Side-chain recognition between a helical minibinder and an S23 ribosomal protein

The target is an S23 ribosomal protein from the PVC group of bacteria: MTQGYRQLEVWKQGKQIAVQIYRITNGPPWDRDWGLRDQVRRAAVSIPSNIGEGDARGSNRDSIRFFRIALGSLAELETQLEIAQEIGYLPPDQLRQLAVDLQLLGARLGALIRSRSDT

The starting design is a minibinder of 86 residues: NYIEEAIKIVRELVEYLESKDDEEFKTIAYFFKNAIKTLEEALKPEEKIEEDEEAEEEKEEYVAEAYGIAELALEKLIEELEKLLQ

Here is the predicted structure of the unmutated complex.
Amino acid sequence: MTQGYRQLEVWKQGKQIAVQIYRITNGPPWDRDWGLRDQVRRAAVSIPSNIGEGDARGSNRDSIRFFRIALGSLAELETQLEIAQEIGYLPPDQLRQLAVDLQLLGARLGALIRSRSDT
Amino acid sequence: NYIEEAIKIVRELVEYLESKDDEEFKTIAYFFKNAIKTLEEALKPEEKIEEDEEAEEEKEEYVAEAYGIAELALEKLIEELEKLLQ
């Protein structure tokens, strides 16, 4: 049985996206631009990391603070992926699929923030 | 009950949207499918120890999450319909 935040769909999807970012950024042209590669990987990992930390803290106020940090990392990742597509590192179809999943994740995370704000 | 009937109606909408050769409709269907899946978690009977506050809060969070996803899906659908009215 999975413990705590590992059961949250938002955490599962955040982790899945982070893994996908590592796969996408493995190899050319990303291996020649370590700066941007590091940035997108950091932003991607920060999302599930902050979701997990927020949920593990056990108070709604602390959860919300970390979930909002995760939202910020989500926006950062979206920005970096759009830049990557415009400079030719990321095919438009791949950006489109990632953007769909990031929109879904943002909706889940926003809803969770609202839910914990009411208690 | 009403929730199960609503899920059935939304599944029919998803089938309709998926049947179209249109990437935006498929995206909208994807969002609705995720809302349904999330709501089905709230309906699961696994935690039959029942009626403790933790179980009720978990159900409420699943419902809130489904609502947020459904809002996203509906916004996207309205945007596509507005394009057709131009």
């Amino acid at each position: 049985m999975t413990q705590g935040y590992r059961q949250l769909e938002v955490w599962k999807q955040g982790k899945q996206i982070a893994v996908q970012i590592y796969r996408i950024t493995n190899g050319p042209p990303w291996d020649r631009d370590w700066g941007l590669r590091d940035q997108v990987r950091r932003a991607a990992v920060s999302i599930p990391s902050n979701i997990g930390e927020g949920d593990a803290r056990g108070s709604n106020r602390d959860s919300i603070r970390f979930f909002r940090i995760a939202l910020g990392s989500l926006a950062e990742l979206e920005t970096q992926l759009e830049i990557a597509q415009e400079i030719g590192y990321l095919p438009p179809d791949q950006l489109r699929q990632l953007a769909v999943d990031l929109q879904l994740l943002g909706a889940r995370l926003g809803a969770l923030i609202r839910s914990r704000s009411d208690t | 009950n009403y929730i199960e009937e609503a899920i059935k109606i939304v599944r029919e909408l998803v089938e309709y949207l998926e049947s179209k050769d249109d990437e935006e409709f498929k995206t909208i269907a994807y969002f609705f499918k995720n809302a349904i899946k999330t709501l089905e978690e709230a309906l699961k009977p696994e935690e039959k120890i029942e009626e403790d506050e933790e179980a009720e809060e978990e159900k409420e969070e699943y419902v809130a999450e489904a609502y947020g996803i459904a809002e996203l899906a509906l916004e996207k659908l309205i945007e596509e319909l507005e394009k057709l009215l131009q």

The site is mostly helical. Along it the target presents the nonpolar residues V100, L104, A107 and L112, the polar D101 and Q103, and the arginines R96, R108, R114 and R116, with its N-terminal segment alongside. The binder meets this surface with its second and third helices. In the starting model, T27, Y30, F31, N34, I69 and L72 of the binder lie over the stretch from V100 to R108, while several of its glutamates pair with the arginines.

All structures and effects here are computed: each verdict rests on how a predicted interface scores, and none on a laboratory measurement. Each step makes a substitution in the binder and compares the result with the baseline, the best design so far.

The first step, E60Q, leaves the design level with the baseline by the score. Position 60, on the binder's third helix, makes no lasting contact with the target as either glutamate or glutamine. A hydrogen bond from the binder's T27 to the target's R96 disappears at no evident cost. The negative charge at 60 seems dispensable, and the starting design remains the baseline.

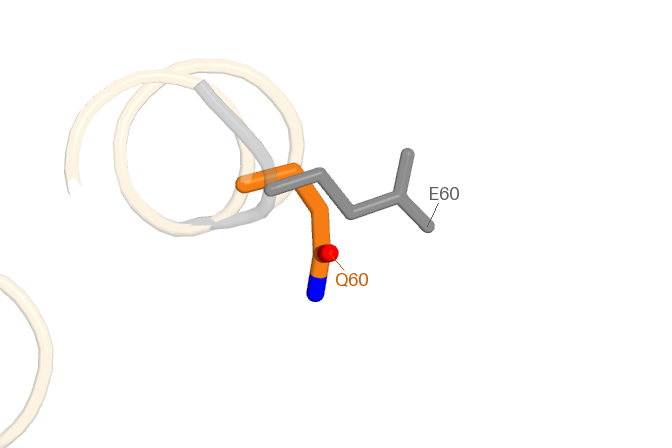
E60Q, with the old side chain in gray and the new in orange; target residues, blue in these close-ups, are too distant to appear here. The close-ups each come from a single predicted structure, whose polar contacts are dashed; only those that persist from model to model count as bonds in the text.

L72I is inferior by the score and is dropped. Leucine at this third-helix position rests against both Q103 and A107 of the target, whereas isoleucine reaches only A107. The binder's F31 also trades its contact with V100 for one with Q103, and its E61 leaves L112. The two isomers are similarly hydrophobic, so shape is the likely cause: isoleucine branches nearer the backbone and places its bulk differently.

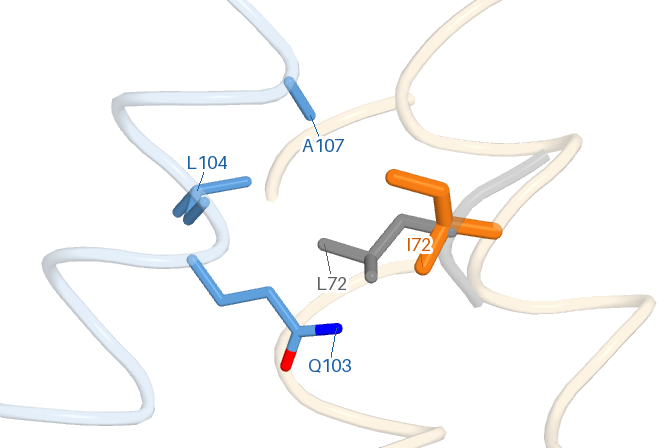
L72I beside target residues Q103, L104 and A107.

With E60D, the score shows no real change. The shorter acid only grazes the target's S115, and the hydrogen bonds from the binder's E23 and T27 to R96 lapse. Side-chain length seems to matter little here, and E60 stays.

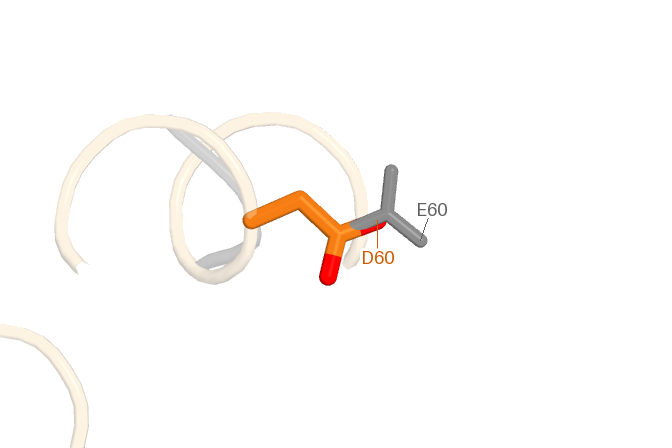
E60D, with no target residue near enough to be drawn.

Y30V yields a design that is far inferior by the score. The tyrosine, on the second helix, covers the target's V100 and L104 with its ring and hydrogen-bonds to D101. Valine has neither the reach nor the hydroxyl, and merely brushes V100. The binder shifts on the target, losing the hydrogen bonds from its E23 and T27 to R96 and the contact of T27 with V100. Y30 appears to anchor this end of the interface and is retained, although the step cannot separate the value of the ring from that of the hydroxyl.

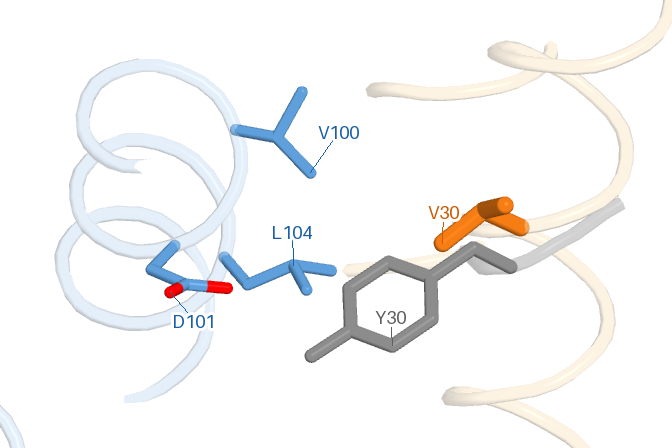
Y30V with target residues V100, D101 and L104.

T38S proves superior by the score and becomes the baseline. Threonine at this second-helix position hydrogen-bonds to the target's R108, while serine, one methyl group smaller, has no steady partner. The backbone hydrogen bond between the binder's E23 and R96 also goes, as does the contact of its E61 with L112. These losses do not explain the gain, but they show that a design can improve while giving up contacts.

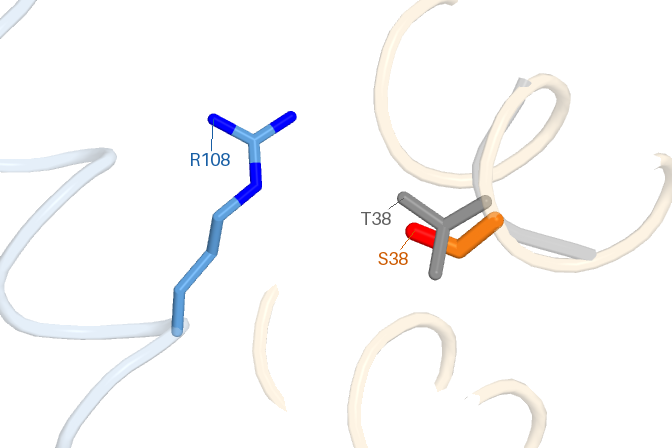
T38S next to the target's R108.

On the S38 baseline, E24Q makes no appreciable difference to the score. The second-helix glutamate forms a salt bridge with the target's R96, and the neutral glutamine lets go of it. An ion pair at the rim of an interface competes with water and often contributes little, which may be the case here. The substitution is not adopted.

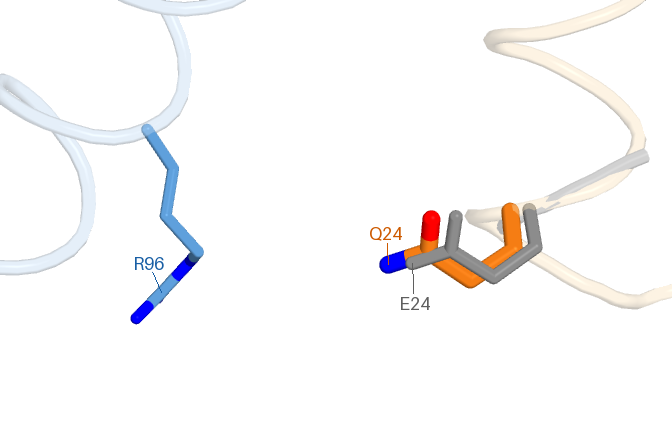
E24Q and the target's R96.

Y62E is inferior by a wide margin. The tyrosine, on the third helix, has only a glancing contact with the target's Q7, yet with glutamate in its place the model cannot position the binder reliably. So slight a contact does not account for the result. The ring may support the binder's own helix packing, or the added charge may be unwelcome near the target's N-terminal segment. Y62 is kept.

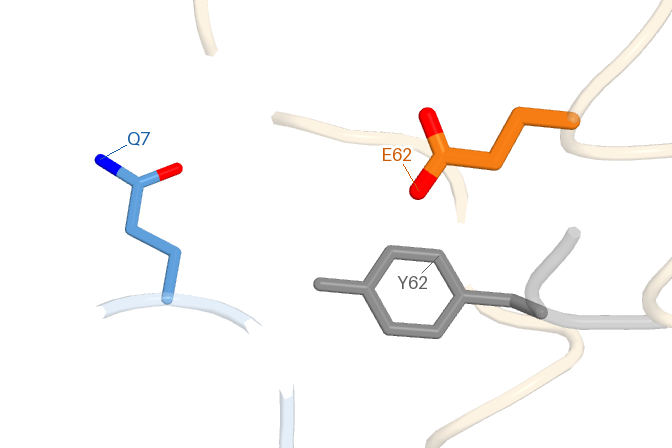
Y62E near the target's Q7, with the variant superimposed on the earlier design's pose.

By the score, N34D is inferior to the baseline. The second-helix asparagine lies against the target's L104 and hydrogen-bonds to R108. Aspartate keeps the L104 contact, forms a salt bridge and a backbone hydrogen bond with R108, and hydrogen-bonds to the target's Q13. The binder's S38 also gains a bond to R108, and its E61 returns to L112. However, the new carboxylate sits close to the target's E9. Repulsion between these acids, together with the cost of stripping water from a charge beside a leucine, plausibly outweighs the additions. The neutral amide stays.

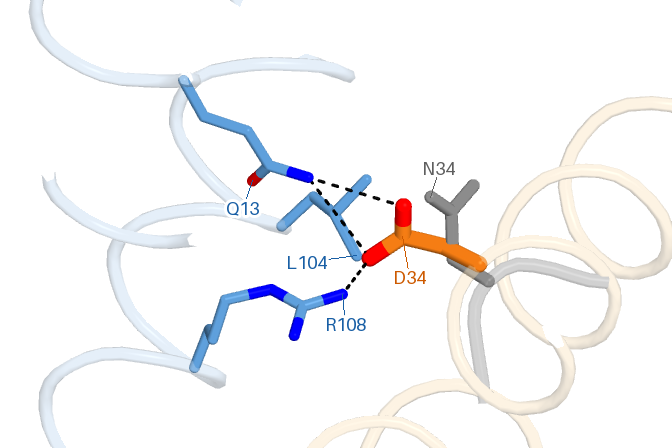
N34D among target residues Q13, L104 and R108.

K76R scores on a par with the baseline. In the current model the third-helix lysine only just reaches the target's Q103, and the longer arginine hydrogen-bonds to it. A bond between two flexible polar side chains may gain little over their bonds to water, and the baseline keeps K76.

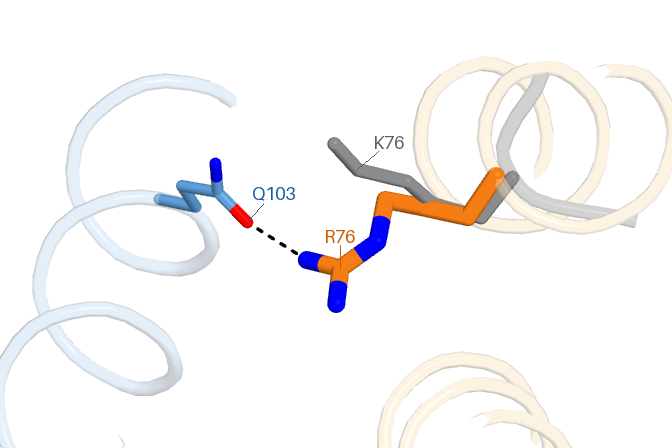
K76R beside the target's Q103.

E61N comes out inferior by the score. The glutamate, on the third helix, lies along the target's R116 and forms a salt bridge with it. Asparagine, shorter and uncharged, gives up both interactions and hydrogen-bonds to S115 instead. That bond is apparently a poor replacement, though lost charge and lost reach cannot be told apart in this step. E61 remains.

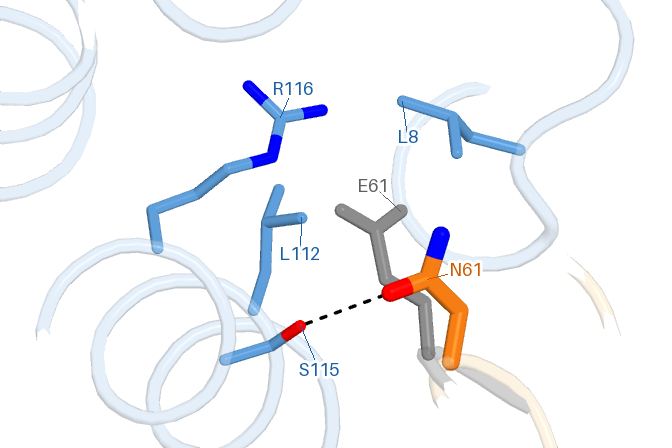
E61N with target residues L8, L112, S115 and R116.

For E23Q, the score is essentially unchanged. The second-helix glutamate pairs with the target's R96, and glutamine makes no persistent contact. As with E24, removing this bridge alone costs nothing discernible, which suggests that R96 is peripheral to recognition. The baseline stands.

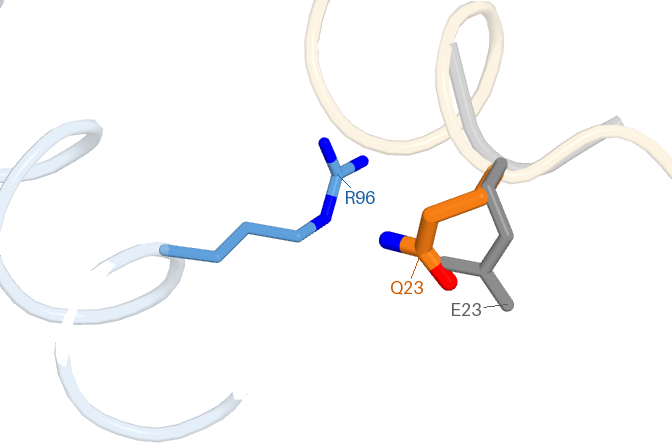
E23Q and the target's R96.

P45A gives a design superior by the score, and it joins T38S in the baseline. Neither proline nor alanine at this second-helix position holds a contact with the target, so the contacts offer no explanation. Alanine favors helices and restores the backbone NH that proline lacks. The benefit may therefore come indirectly, through the binder's own conformation.

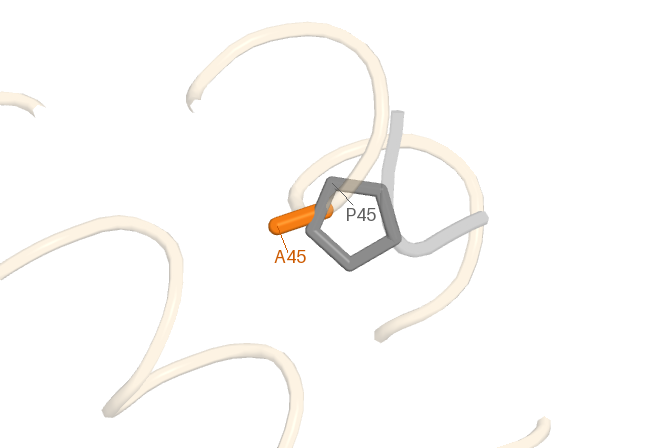
P45A, with no target residue within drawing range.

Against the T38S/P45A baseline, E65K is greatly inferior by the score. The third-helix glutamate rests against the target's R108 and neutralizes it through a salt bridge. With lysine, no dependable binding arrangement is predicted. The likely reason is that the substitution both removes the counter-ion of a central arginine and sets a positive charge beside it. E65 is preserved.

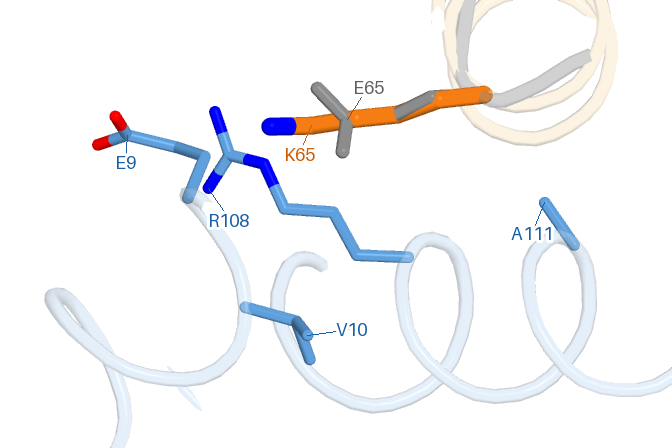
E65K overlaid on the earlier design's pose, with target residues E9, V10, R108 and A111.

E60K is also far inferior, and it too is discarded. The binder's E60 has no steady partner on the target, yet the lysine variant has no well-defined placement in the complex. Since glutamine and aspartate were tolerated on the starting design, the trouble is probably the arrival of a positive charge. Longer-range repulsion from the target's arginine-rich C-terminal region is one possibility, though no direct contact demonstrates it.

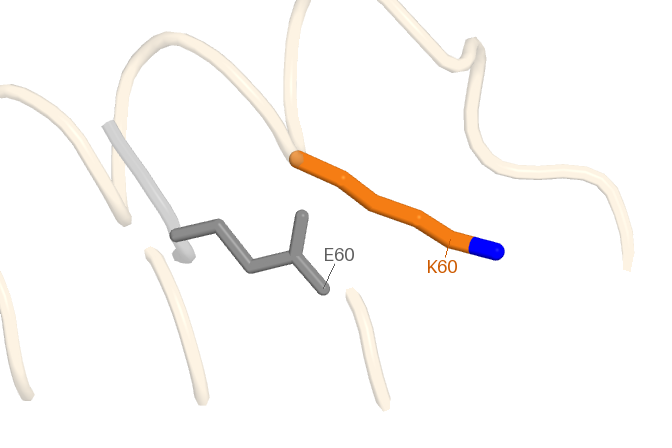
E60K superimposed on the earlier design's pose, with no target residue close enough to show.

The score rates E61D as inferior. Aspartate keeps the salt bridge to the target's R116 and adds a hydrogen bond to S115, and the binder's E57 now pairs with R116 as well. Charge alone is therefore not enough at position 61. Taken with E61N, the result suggests that the extra methylene of glutamate lets it meet the arginine in a better geometry, and glutamate stays.

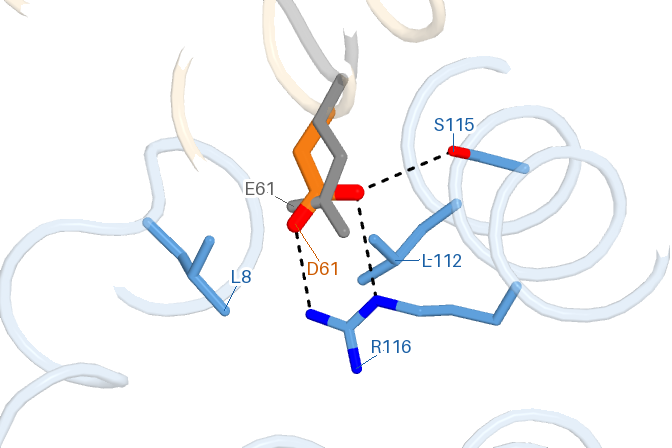
E61D with target residues L8, L112, S115 and R116.

E80H neither raises nor lowers the score appreciably. This third-helix position has no regular contact with the target before or after, consistent with a place outside the interface. The substitution is not carried forward.

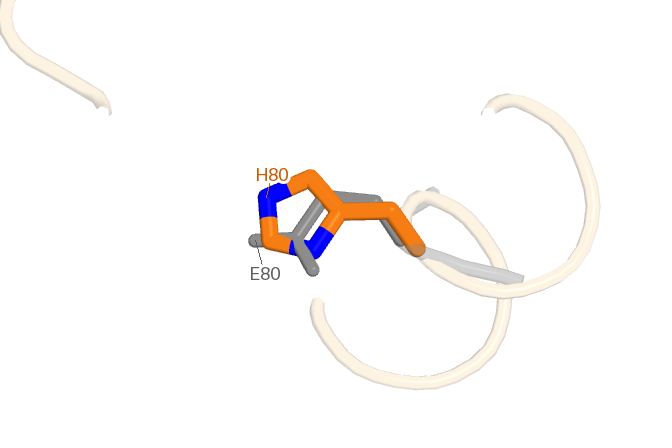
E80H, with no target residue near enough to appear.

A64Y is about equal to the baseline by the score. The small third-helix alanine skims the target's A111 and S115. Tyrosine extends over R114, S115 and D118 and hydrogen-bonds to D118. There is evidently room for a large side chain, but covering this polar edge may cost as much in lost hydration as it returns. A64 is kept.

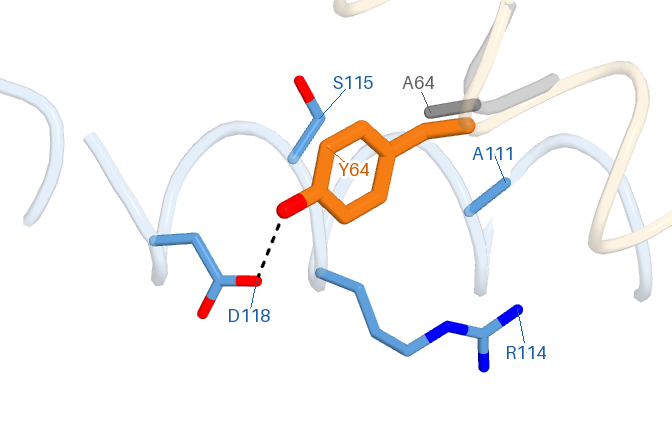
A64Y against target residues A111, R114, S115 and D118.

E61Y turns out inferior by the score. The ring nestles against the target's L8, L112 and S115, but the salt bridge to R116 is gone, and the new packing apparently does not compensate. Asparagine, aspartate and tyrosine each lack the charge of glutamate, its geometry or both, and none matches it.

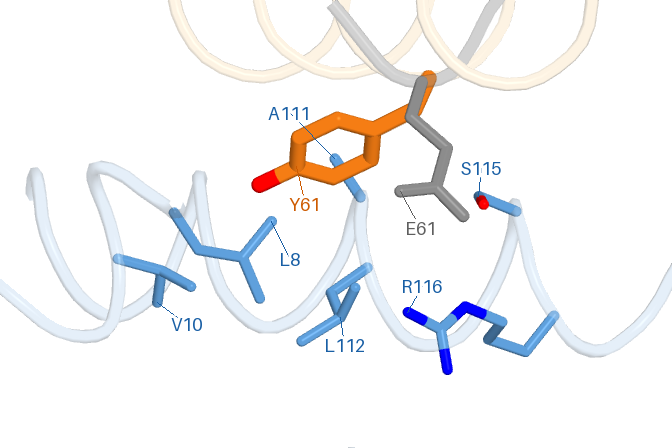
E61Y among target residues L8, V10, A111, L112, S115 and R116.

The best design overall is T38S/P45A, superior to the start by the score and with a confidently predicted interface: NYIEEAIKIVRELVEYLESKDDEEFKTIAYFFKNAIKSLEEALKAEEKIEEDEEAEEEKEEYVAEAYGIAELALEKLIEELEKLLQ

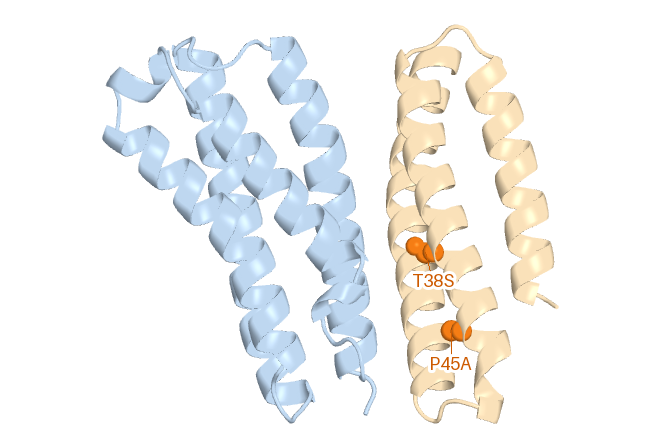
The final complex, with the target in pale blue, the binder in pale orange and the substituted side chains S38 and A45 as orange spheres.

The predictions favor a binder that covers the target's V100, L104 and A107 with well-fitted side chains. Position 30 is best served by tyrosine, which spans V100 and L104 and bonds to D101, and position 72 by leucine, which reaches both Q103 and A107. The binder's T27, F31 and I69 complete this patch, although they are not varied here.

Around the patch, the predictions favor well-placed partners for the target's arginines: glutamate at binder position 65 for R108, glutamate specifically at 61 for R116, and neutral asparagine at 34 between L104 and R108. The binder's E71 pairs with R114 but is untested. Serine at 38, alanine at 45 and tyrosine at 62 are preferred for reasons the contacts leave open.

The changes to avoid, on these predictions, are lysine at 60 or 65, an acid at 34 or 62, a small valine at 30, isoleucine at 72, and shorter or aromatic replacements at 61. Either salt bridge to the target's R96 can be spared on its own, position 80 accepts histidine, and extra contacts from 64 or 76 bring no predicted advantage.